The target was sister chromatid cohesion protein PDS5 B-B from Pancrustacea, possibly a single domain of it.

Target sequence: MGRGDNLTILYPPGCREVTEDVGPDELIRRLKTLAHTLQSMGQDDGAYQEYIPLAMHIADDFFLSYASRDVQLLIACCIADVLRVYAPEAPYKDPPQVKTIFMFLIKQLGGLKDPKDRH

Starting nanobody, numbered sequentially along the chain: QVQLVESGGGLVQAGGSLRLSCTASGRLPSDDLVAWFRQAPGKEREFLATVLASSGFTYYMDSVKGRFTISRDKGKNTVYLQMDSLKPEDTAVYYCTAVDLRNLILGYWGQGTQVTVSS

Folding the sequences together gives this model.
Amino acid sequence: MGRGDNLTILYPPGCREVTEDVGPDELIRRLKTLAHTLQSMGQDDGAYQEYIPLAMHIADDFFLSYASRDVQLLIACCIADVLRVYAPEAPYKDPPQVKTIFMFLIKQLGGLKDPKDRH
Amino acid sequence: QVQLVESGGGLVQAGGSLRLSCTASGRLPSDDLVAWFRQAPGKEREFLATVLASSGFTYYMDSVKGRFTISRDKGKNTVYLQMDSLKPEDTAVYYCTAVDLRNLILGYWGQGTQVTVSS
């Protein structure tokens, strides 16, 4: 399908675009801002519908398979906030996608066996 | 630092039920993943089910879906795993864990609770 159908992904005020063209250090900075912003969003009925394309975008395979641990954890934070904001309905409705997302979240638990600074 | 203690294991006949508890010694991370794993002798630790505390969304592996139910007590620092229709292959030590995705703080693995299902 052609170009005229491309959706522009709307970001909340203060958040910059996150794409595969952004270098790792800048991506981390942008994801930190996005995670902070998503954390501040409430669970108002019908609010934030304009950000559903962003929710789908951050769960893209590019982000879920990103090599950087810091990026993966920030993406996990963002996805957790998305699930909270849109509860009781998730924007992720395709069963294979839902499985991929939850296995990604669980991977964060399994890979964190060494609690270097548990005090 | 949150310490997690599993309890509720025991000996049960095939087809029976048990309810496991995972109790935190301090504040359980309210915005995080809480998950149940098990490990049978000579096997690797297996993920079973998780609940995302902030949204209430759950995910279950196929081996336990429909038989196990994870839940969280909103007023307490406890997560439950209700296990129904138990099979001898469910015999294992069961562990719970949590991770604070926001602060990237890892939960500890507890001692676990033994579940033995007799045929």

All structures and binding outcomes here were predicted by computation, and none has been measured.

## Round 1: F57M

The binder's Phe57, in CDR2, lay against target Leu83 and the loop residues Ala87, Pro88 and Ala90. With F57M in place, the target was predicted to be engaged less well, and the starting sequence remained the parent. Methionine kept Ala90 and reached target Phe102 but let go of the rest. A flexible chain probably covered this patch less well than a broad ring.

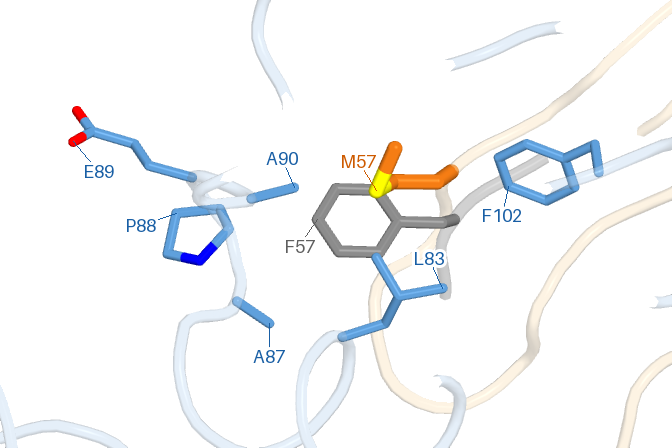
F57M near target Leu83, Ala87, Pro88, Ala90 and Phe102, with the old side chain gray, the new one orange and target residues blue. Each close-up shows one of several predicted models, with close polar atoms joined by dashes; some don't hold up in repeat predictions, and the text doesn't count them.

## Round 2: S55A

Ser55, also in the binder's CDR2, rested on target Leu83. S55A gave a much looser predicted binder than the parent sequence and was dropped. The variant could not be placed reliably on the target. The lost hydroxyl may have helped shape CDR2, though the contacts did not show why it mattered so much.

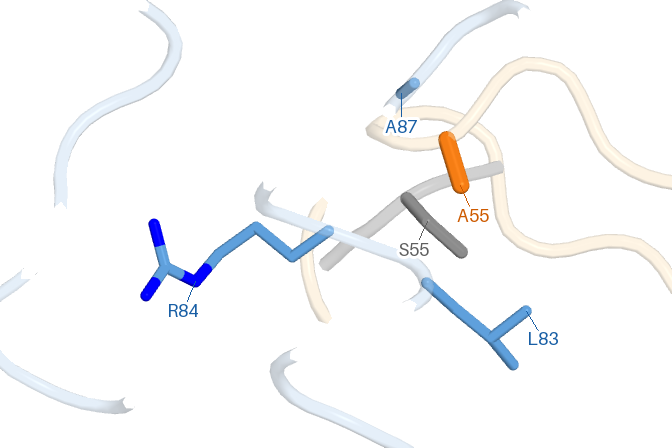
S55A beside target Leu83, Arg84 and Ala87.

## Round 3: T58V/Y59A

In CDR2, binder Thr58 only grazed target Phe102, while Tyr59 lay across Val98, Lys99 and Phe102 on a target helix. The predicted affinity conferred by T58V/Y59A trailed far behind the parent's, so neither edit was kept. No dependable pose emerged. Losing the tyrosine ring was the likelier cause, but the edits were not separated.

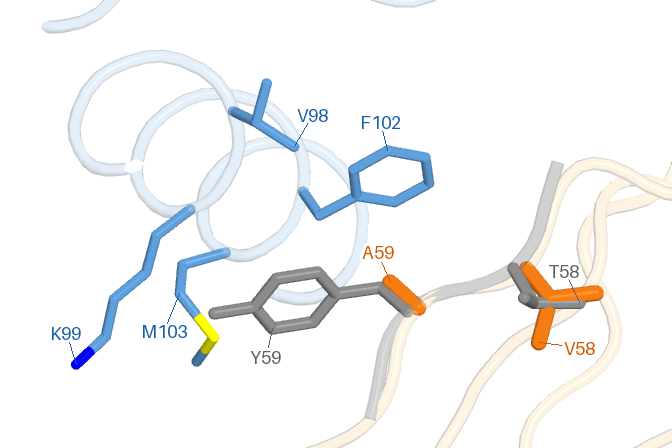
T58V/Y59A laid onto the parent's pose, with target Val98, Lys99, Phe102 and Met103.

## Round 4: S55G/Y108F

Binder Ser55 touched target Leu83, and Tyr108 in CDR3 touched target Arg118. For S55G/Y108F, the interface was predicted to bind far worse, and the parent stood. The binding mode was again uncertain. Both edits removed a hydroxyl, and round 2 made Ser55 the stronger suspect.

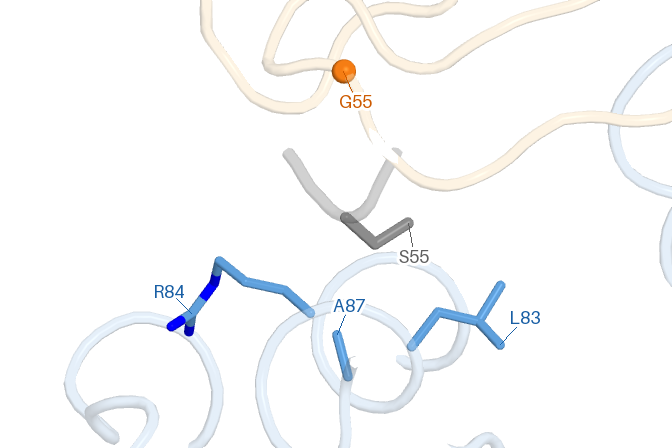
S55G in the variant laid onto the parent's pose, with target Leu83, Arg84 and Ala87.

## Round 5: L101F

Leu101 in the binder's CDR3 just brushed target Ala76, Cys77, Ala80 and Gln108. For L101F, predicted affinity rose sharply, and this became the parent sequence. The ring settled against all those residues and target Leu105 as well. The small side chains on one target helix apparently left a hollow beside the other, which phenylalanine filled better than leucine.

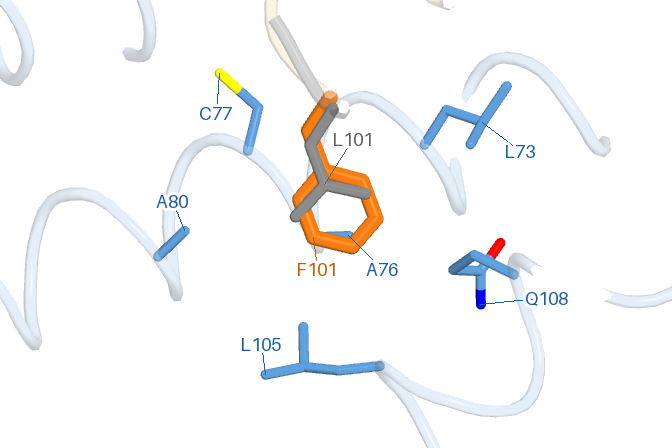
L101F among target Ala76, Cys77, Ala80, Leu105 and Gln108.

## Round 6: S54G

Binder Ser54, in CDR2, leaned on target Arg84. With S54G in place, the target was predicted to be engaged about as well as before, and the parent was retained. Glycine only skimmed target Gln43 and Arg84. Binder Arg102 gained a hydrogen bond to target Gln39, while framework Phe37 lost target Ile106, so small changes may have cancelled.

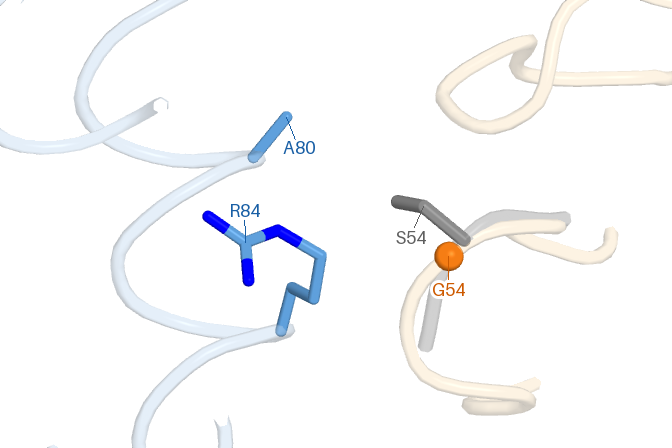
S54G near target Ala80 and Arg84.

## Round 7: F57L/G107A

Binder Phe57 covered target Leu83 and the loop from Ala87 to Ala90, while Gly107 in CDR3 lay at the edge of target Leu112. F57L/G107A produced a much looser predicted binder and was discarded. Leu57 made only glancing contacts, Ala107 gained nothing, and binder Thr97 lost target Leu109. Poorer coverage of the loop plausibly contributed, though both edits were present.

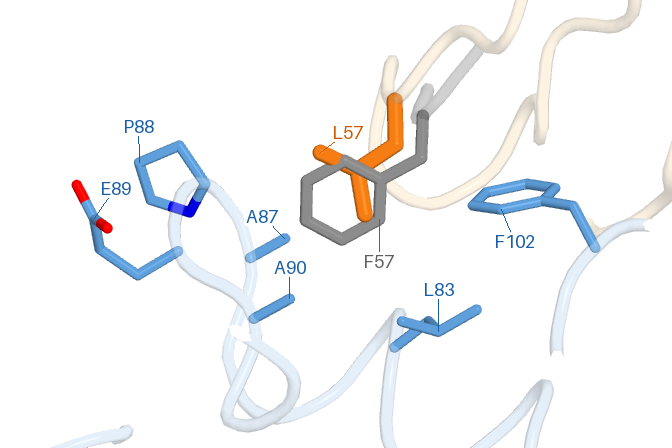
F57L facing target Leu83, the Ala87 to Ala90 loop and Phe102.

## Round 8: L33N/S54R

Binder Leu33, in CDR1, sat against target Leu105 and Ile106, and Ser54 against target Arg84. The computed affinity conferred by L33N/S54R fell far short of the parent's, and the pair was dropped. Asn33 had no lasting contact, while Arg54 hydrogen-bonded to target Gln43 but brought its positive charge close to Arg84. The pose shifted, and binder Phe37, Phe47 and Thr50 each lost a hydrophobic partner, although other contacts formed. Lost burial, charge repulsion or both could have been responsible.

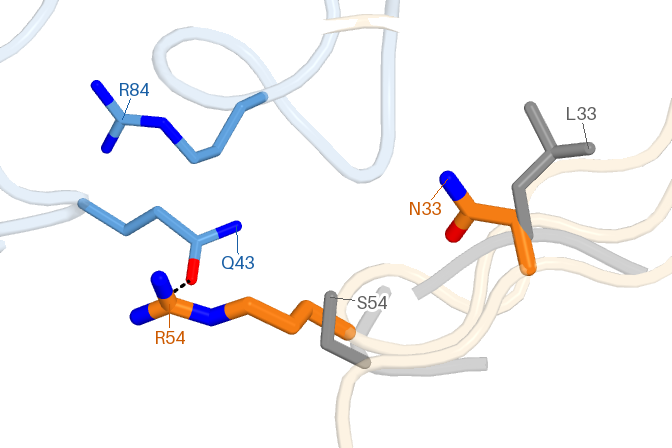
L33N/S54R with the old binder laid onto the new pose, showing target Gln43 and Arg84.

## Round 9: Y59E

Binder Tyr59 now spanned target Val98, Lys99, Phe102 and Met103. For Y59E, the modelled interface bound far worse, and tyrosine stayed. Glutamate held Lys99 and Phe102 but lost Val98 and Met103, and a new salt bridge from binder Asp62 to target Lys99 did not compensate. Taken with round 3, this suggested that the mostly nonpolar patch needed a large ring, despite its lysine.

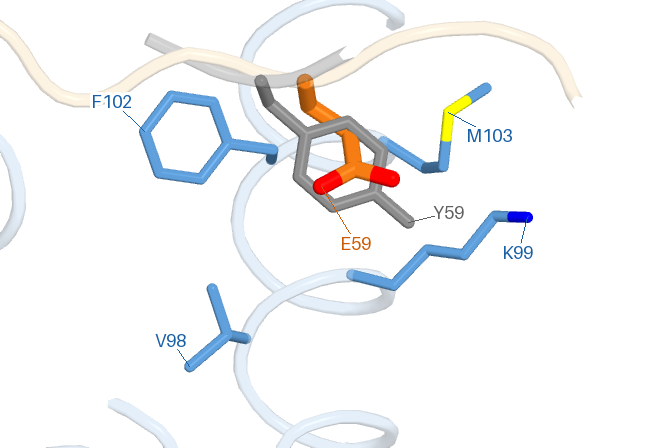
Y59E against target Val98, Lys99, Phe102 and Met103.

## Round 10: F101G

Binder Phe101 sat among target Ala76, Cys77, Ala80, Leu105 and Gln108. For F101G, predicted affinity fell steeply, and the edit was rejected. The variant found no convincing pose. Glycine would have emptied the hollow and loosened CDR3, consistent with hydrophobic bulk being valuable here.

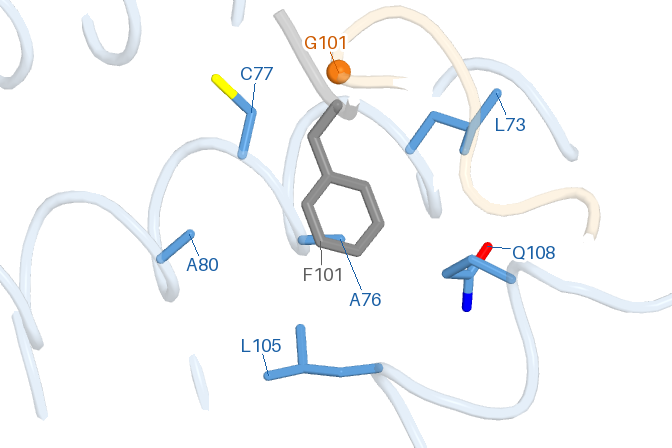
F101G laid onto the parent's pose, with target Ala76, Cys77, Ala80, Leu105 and Gln108.

## Round 11: T58F/Y108R

Binder Thr58 was marginally in touch with target Phe102, and Tyr108 now rested on target Lys113. With T58F/Y108R in place, predicted engagement was about equal to the parent's, and neither edit was adopted. Neither new side chain held a steady contact, and binder Leu52 traded target Phe102 for Ala80. Both edited positions seemed peripheral.

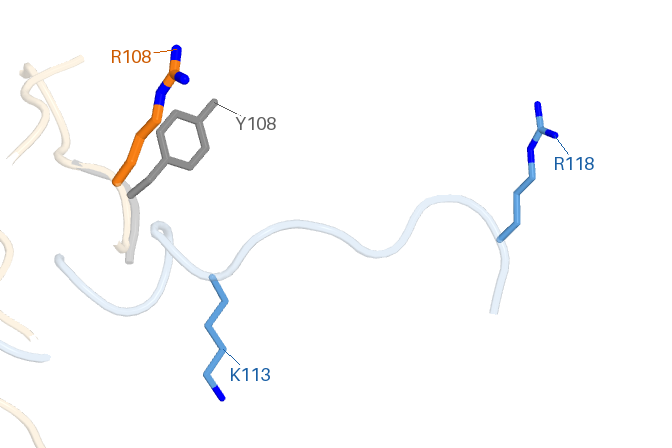
Y108R near target Lys113 and Arg118.

## Round 12: L104D/G107A

In the binder's CDR3, Leu104 lightly touched target Leu73, and Gly107 lightly touched target Leu112. L104D/G107A gave about as tight a predicted binder as the parent sequence, which was kept. Asp104 still grazed Leu73, and Ala107 had no persistent partner. Position 104 was probably exposed enough to accept a charge. The tolerance of Ala107 also pointed toward F57L as the trouble in round 7.

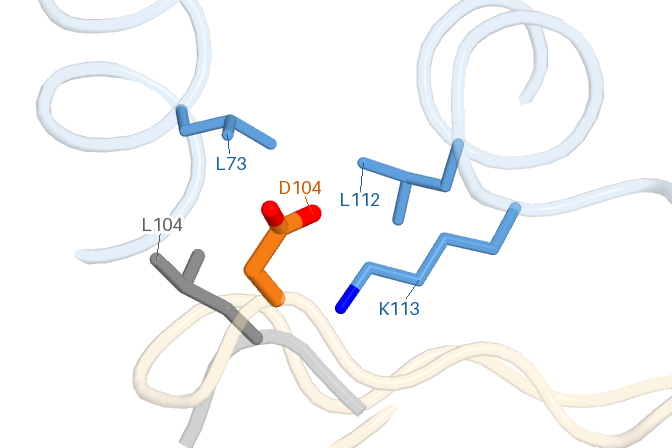
L104D near target Leu73, Leu112 and Lys113.

## Round 13: D31S/V99I

Binder Asp31, in CDR1, had no steady partner, while Val99 in CDR3 pressed against target Leu109. The predicted affinity conferred by D31S/V99I exceeded the parent's, and both edits were carried forward. Ser31 remained free and Ile99 stayed on Leu109, while binder Phe37 lost target Ile106. Isoleucine may have fitted more snugly, or removing a charge may have helped, since Asp31 had approached target Asp81 in round 1. The contacts could not decide between these.

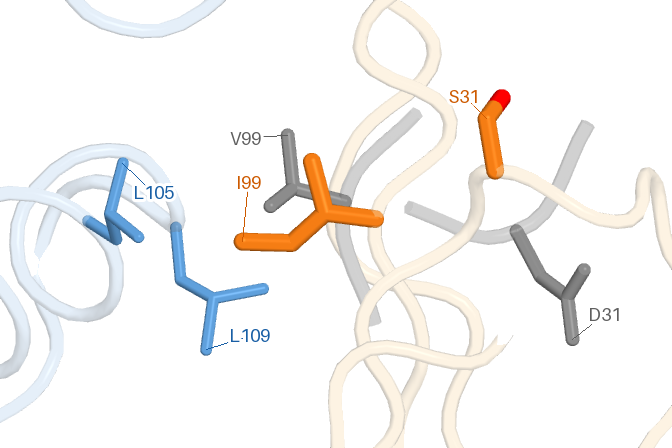
D31S/V99I, with target Leu105 and Leu109.

## Round 14: F57L/T97I

Binder Phe57 lay over target Leu83, Ala87, Pro88 and Ala90, and Thr97 in CDR3 met target Leu109. For F57L/T97I, the interface was predicted to bind worse, so the parent was unchanged. Ile97 kept Leu109, but Leu57 held only Leu83. Losing the target loop again looked the likelier cost.

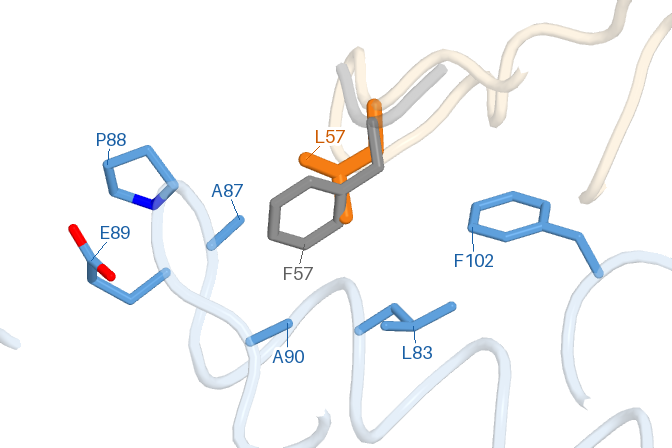
F57L beside target Leu83, Ala87, Pro88, Ala90 and Phe102.

## Round 15: F57I/I99L

Binder Phe57 bridged target Leu83 and the adjoining loop, and Ile99 contacted target Leu109. For F57I/I99L, computed affinity fell, and the pair was set aside. Leu99 added target Gln108, whereas Ile57 touched target Leu83 and Phe102 but missed the loop. That fitted the earlier replacements of Phe57, without clearing I99L.

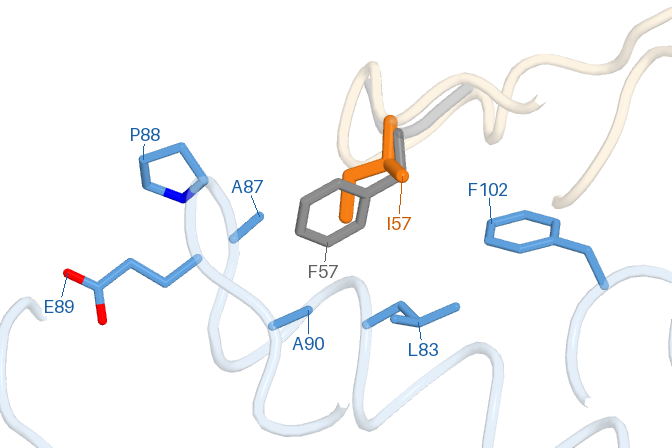
F57I with target Leu83, the Ala87 to Ala90 loop and Phe102.

## Round 16: T50V/S55Q

In CDR2, binder Thr50 sat on target Phe102 and Ile106, and Ser55 on target Leu83. With T50V/S55Q in place, predicted engagement was far weaker, and neither edit survived. Val50 preserved its contacts, but Gln55 left Leu83 for target Arg84 and Ala87. Binder Ser54 lost Arg84, and binder Arg102 lost its salt bridge to target Asp81. The evidence leaned toward position 55, where smaller replacements had also fared badly.

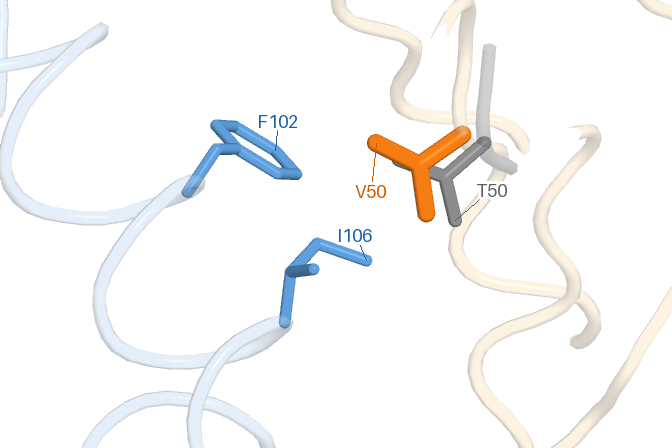
T50V against target Phe102 and Ile106.

## Round 17: F57V/L104R

Binder Phe57 covered target Leu83 and its neighbouring loop, while Leu104 skimmed target Leu73. F57V/L104R yielded roughly as tight a predicted binder as the parent sequence, which stayed. Val57 only brushed target Leu83 and Phe102, but Arg104 lay along target Leu73 and Asp70, forming a salt bridge with the latter. That gain may have offset the missing ring, although neither edit was tried alone.

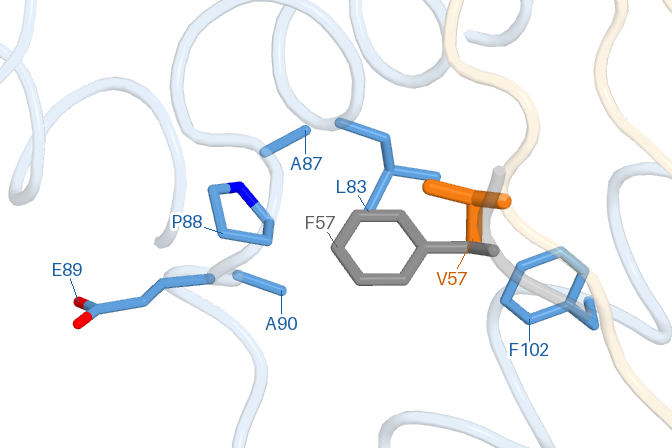
F57V near target Leu83, Ala87, Pro88, Ala90 and Phe102.

## Round 18: I105G

Ile105 in the binder's CDR3 had no consistent contact with the target. The predicted affinity conferred by I105G about equalled the parent's, and the edit was not taken up. Glycine came fleetingly near target Arg69 and Leu73. The isoleucine side chain had apparently contributed little.

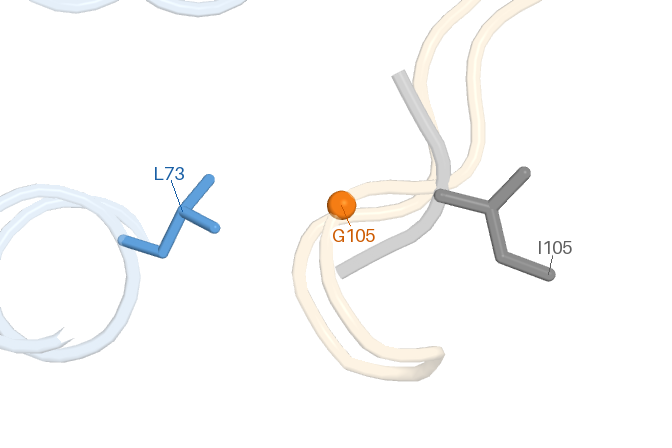
I105G with the old binder laid onto the new pose, showing target Leu73.

## Round 19: A53L/S54G

In CDR2, binder Ala53 had no stable partner, and Ser54 touched target Arg84. For A53L/S54G, the interface was predicted to bind better, and both edits were kept. Leu53 made no steady contact, and Gly54 only grazed target Gln43 and Arg84. Binder Arg102 gained a hydrogen bond to target Gln39, touched Cys77 and no longer sat close to the like charge of Arg84, while binder Leu33 lost target Leu105. S54G alone had been neutral on an earlier parent, so the benefit may have come indirectly from Leu53 or from the combination.

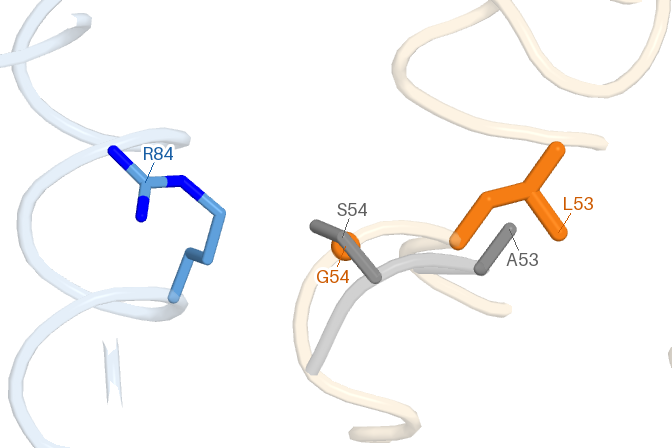
A53L/S54G near target Arg84.

## The final design

The best design carried D31S/A53L/S54G/V99I/L101F. It was predicted to bind far better than the starting nanobody, with a confidently modelled interface.

Final sequence: QVQLVESGGGLVQAGGSLRLSCTASGRLPSSDLVAWFRQAPGKEREFLATVLLGSGFTYYMDSVKGRFTISRDKGKNTVYLQMDSLKPEDTAVYYCTAIDFRNLILGYWGQGTQVTVSS

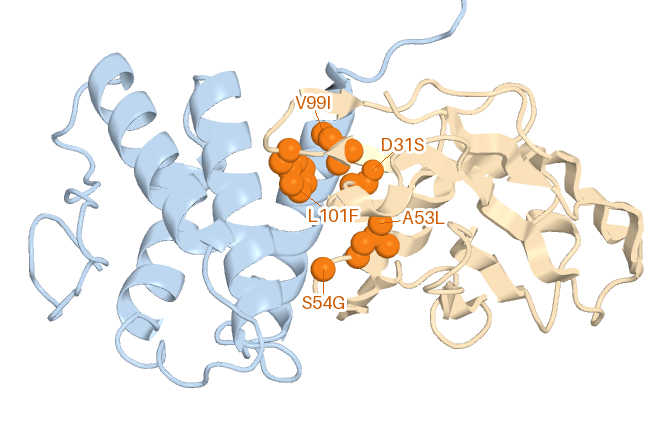
The final complex, with the target pale blue, the binder pale orange and side chains that differ from the start as orange spheres.

## What the target wanted

The predictions favored aromatic side chains on the target's nonpolar patches. Binder Phe101, between target Ala76, Cys77 and Ala80 and the helix bearing Leu105, gave the clearest gain. Tyr59 suited target Val98, Lys99 and Phe102. Phe57 covered target Leu83 and the following loop, and its loss was tolerated only when valine came with L104R. Every variant lacking binder Ser55 fared far worse.

Around these, the models placed binder Phe37, Thr97 and Ile99 on target Leu109, and Phe47 and Thr50 on target Ile106. Binder Arg102 supplied the polar anchor, with a salt bridge to target Asp81 and hydrogen bonds to Gln39 and the Ala35 backbone, although it was never itself edited. Binder positions 58, 104, 105, 107 and 108 appeared permissive, and position 54 accepted glycine.

The predictions argued against shrinking the aromatic residues, putting an acid at position 59 or replacing Ser55. They also disfavored a polar residue at position 33 combined with a positive charge at position 54, next to target Arg84.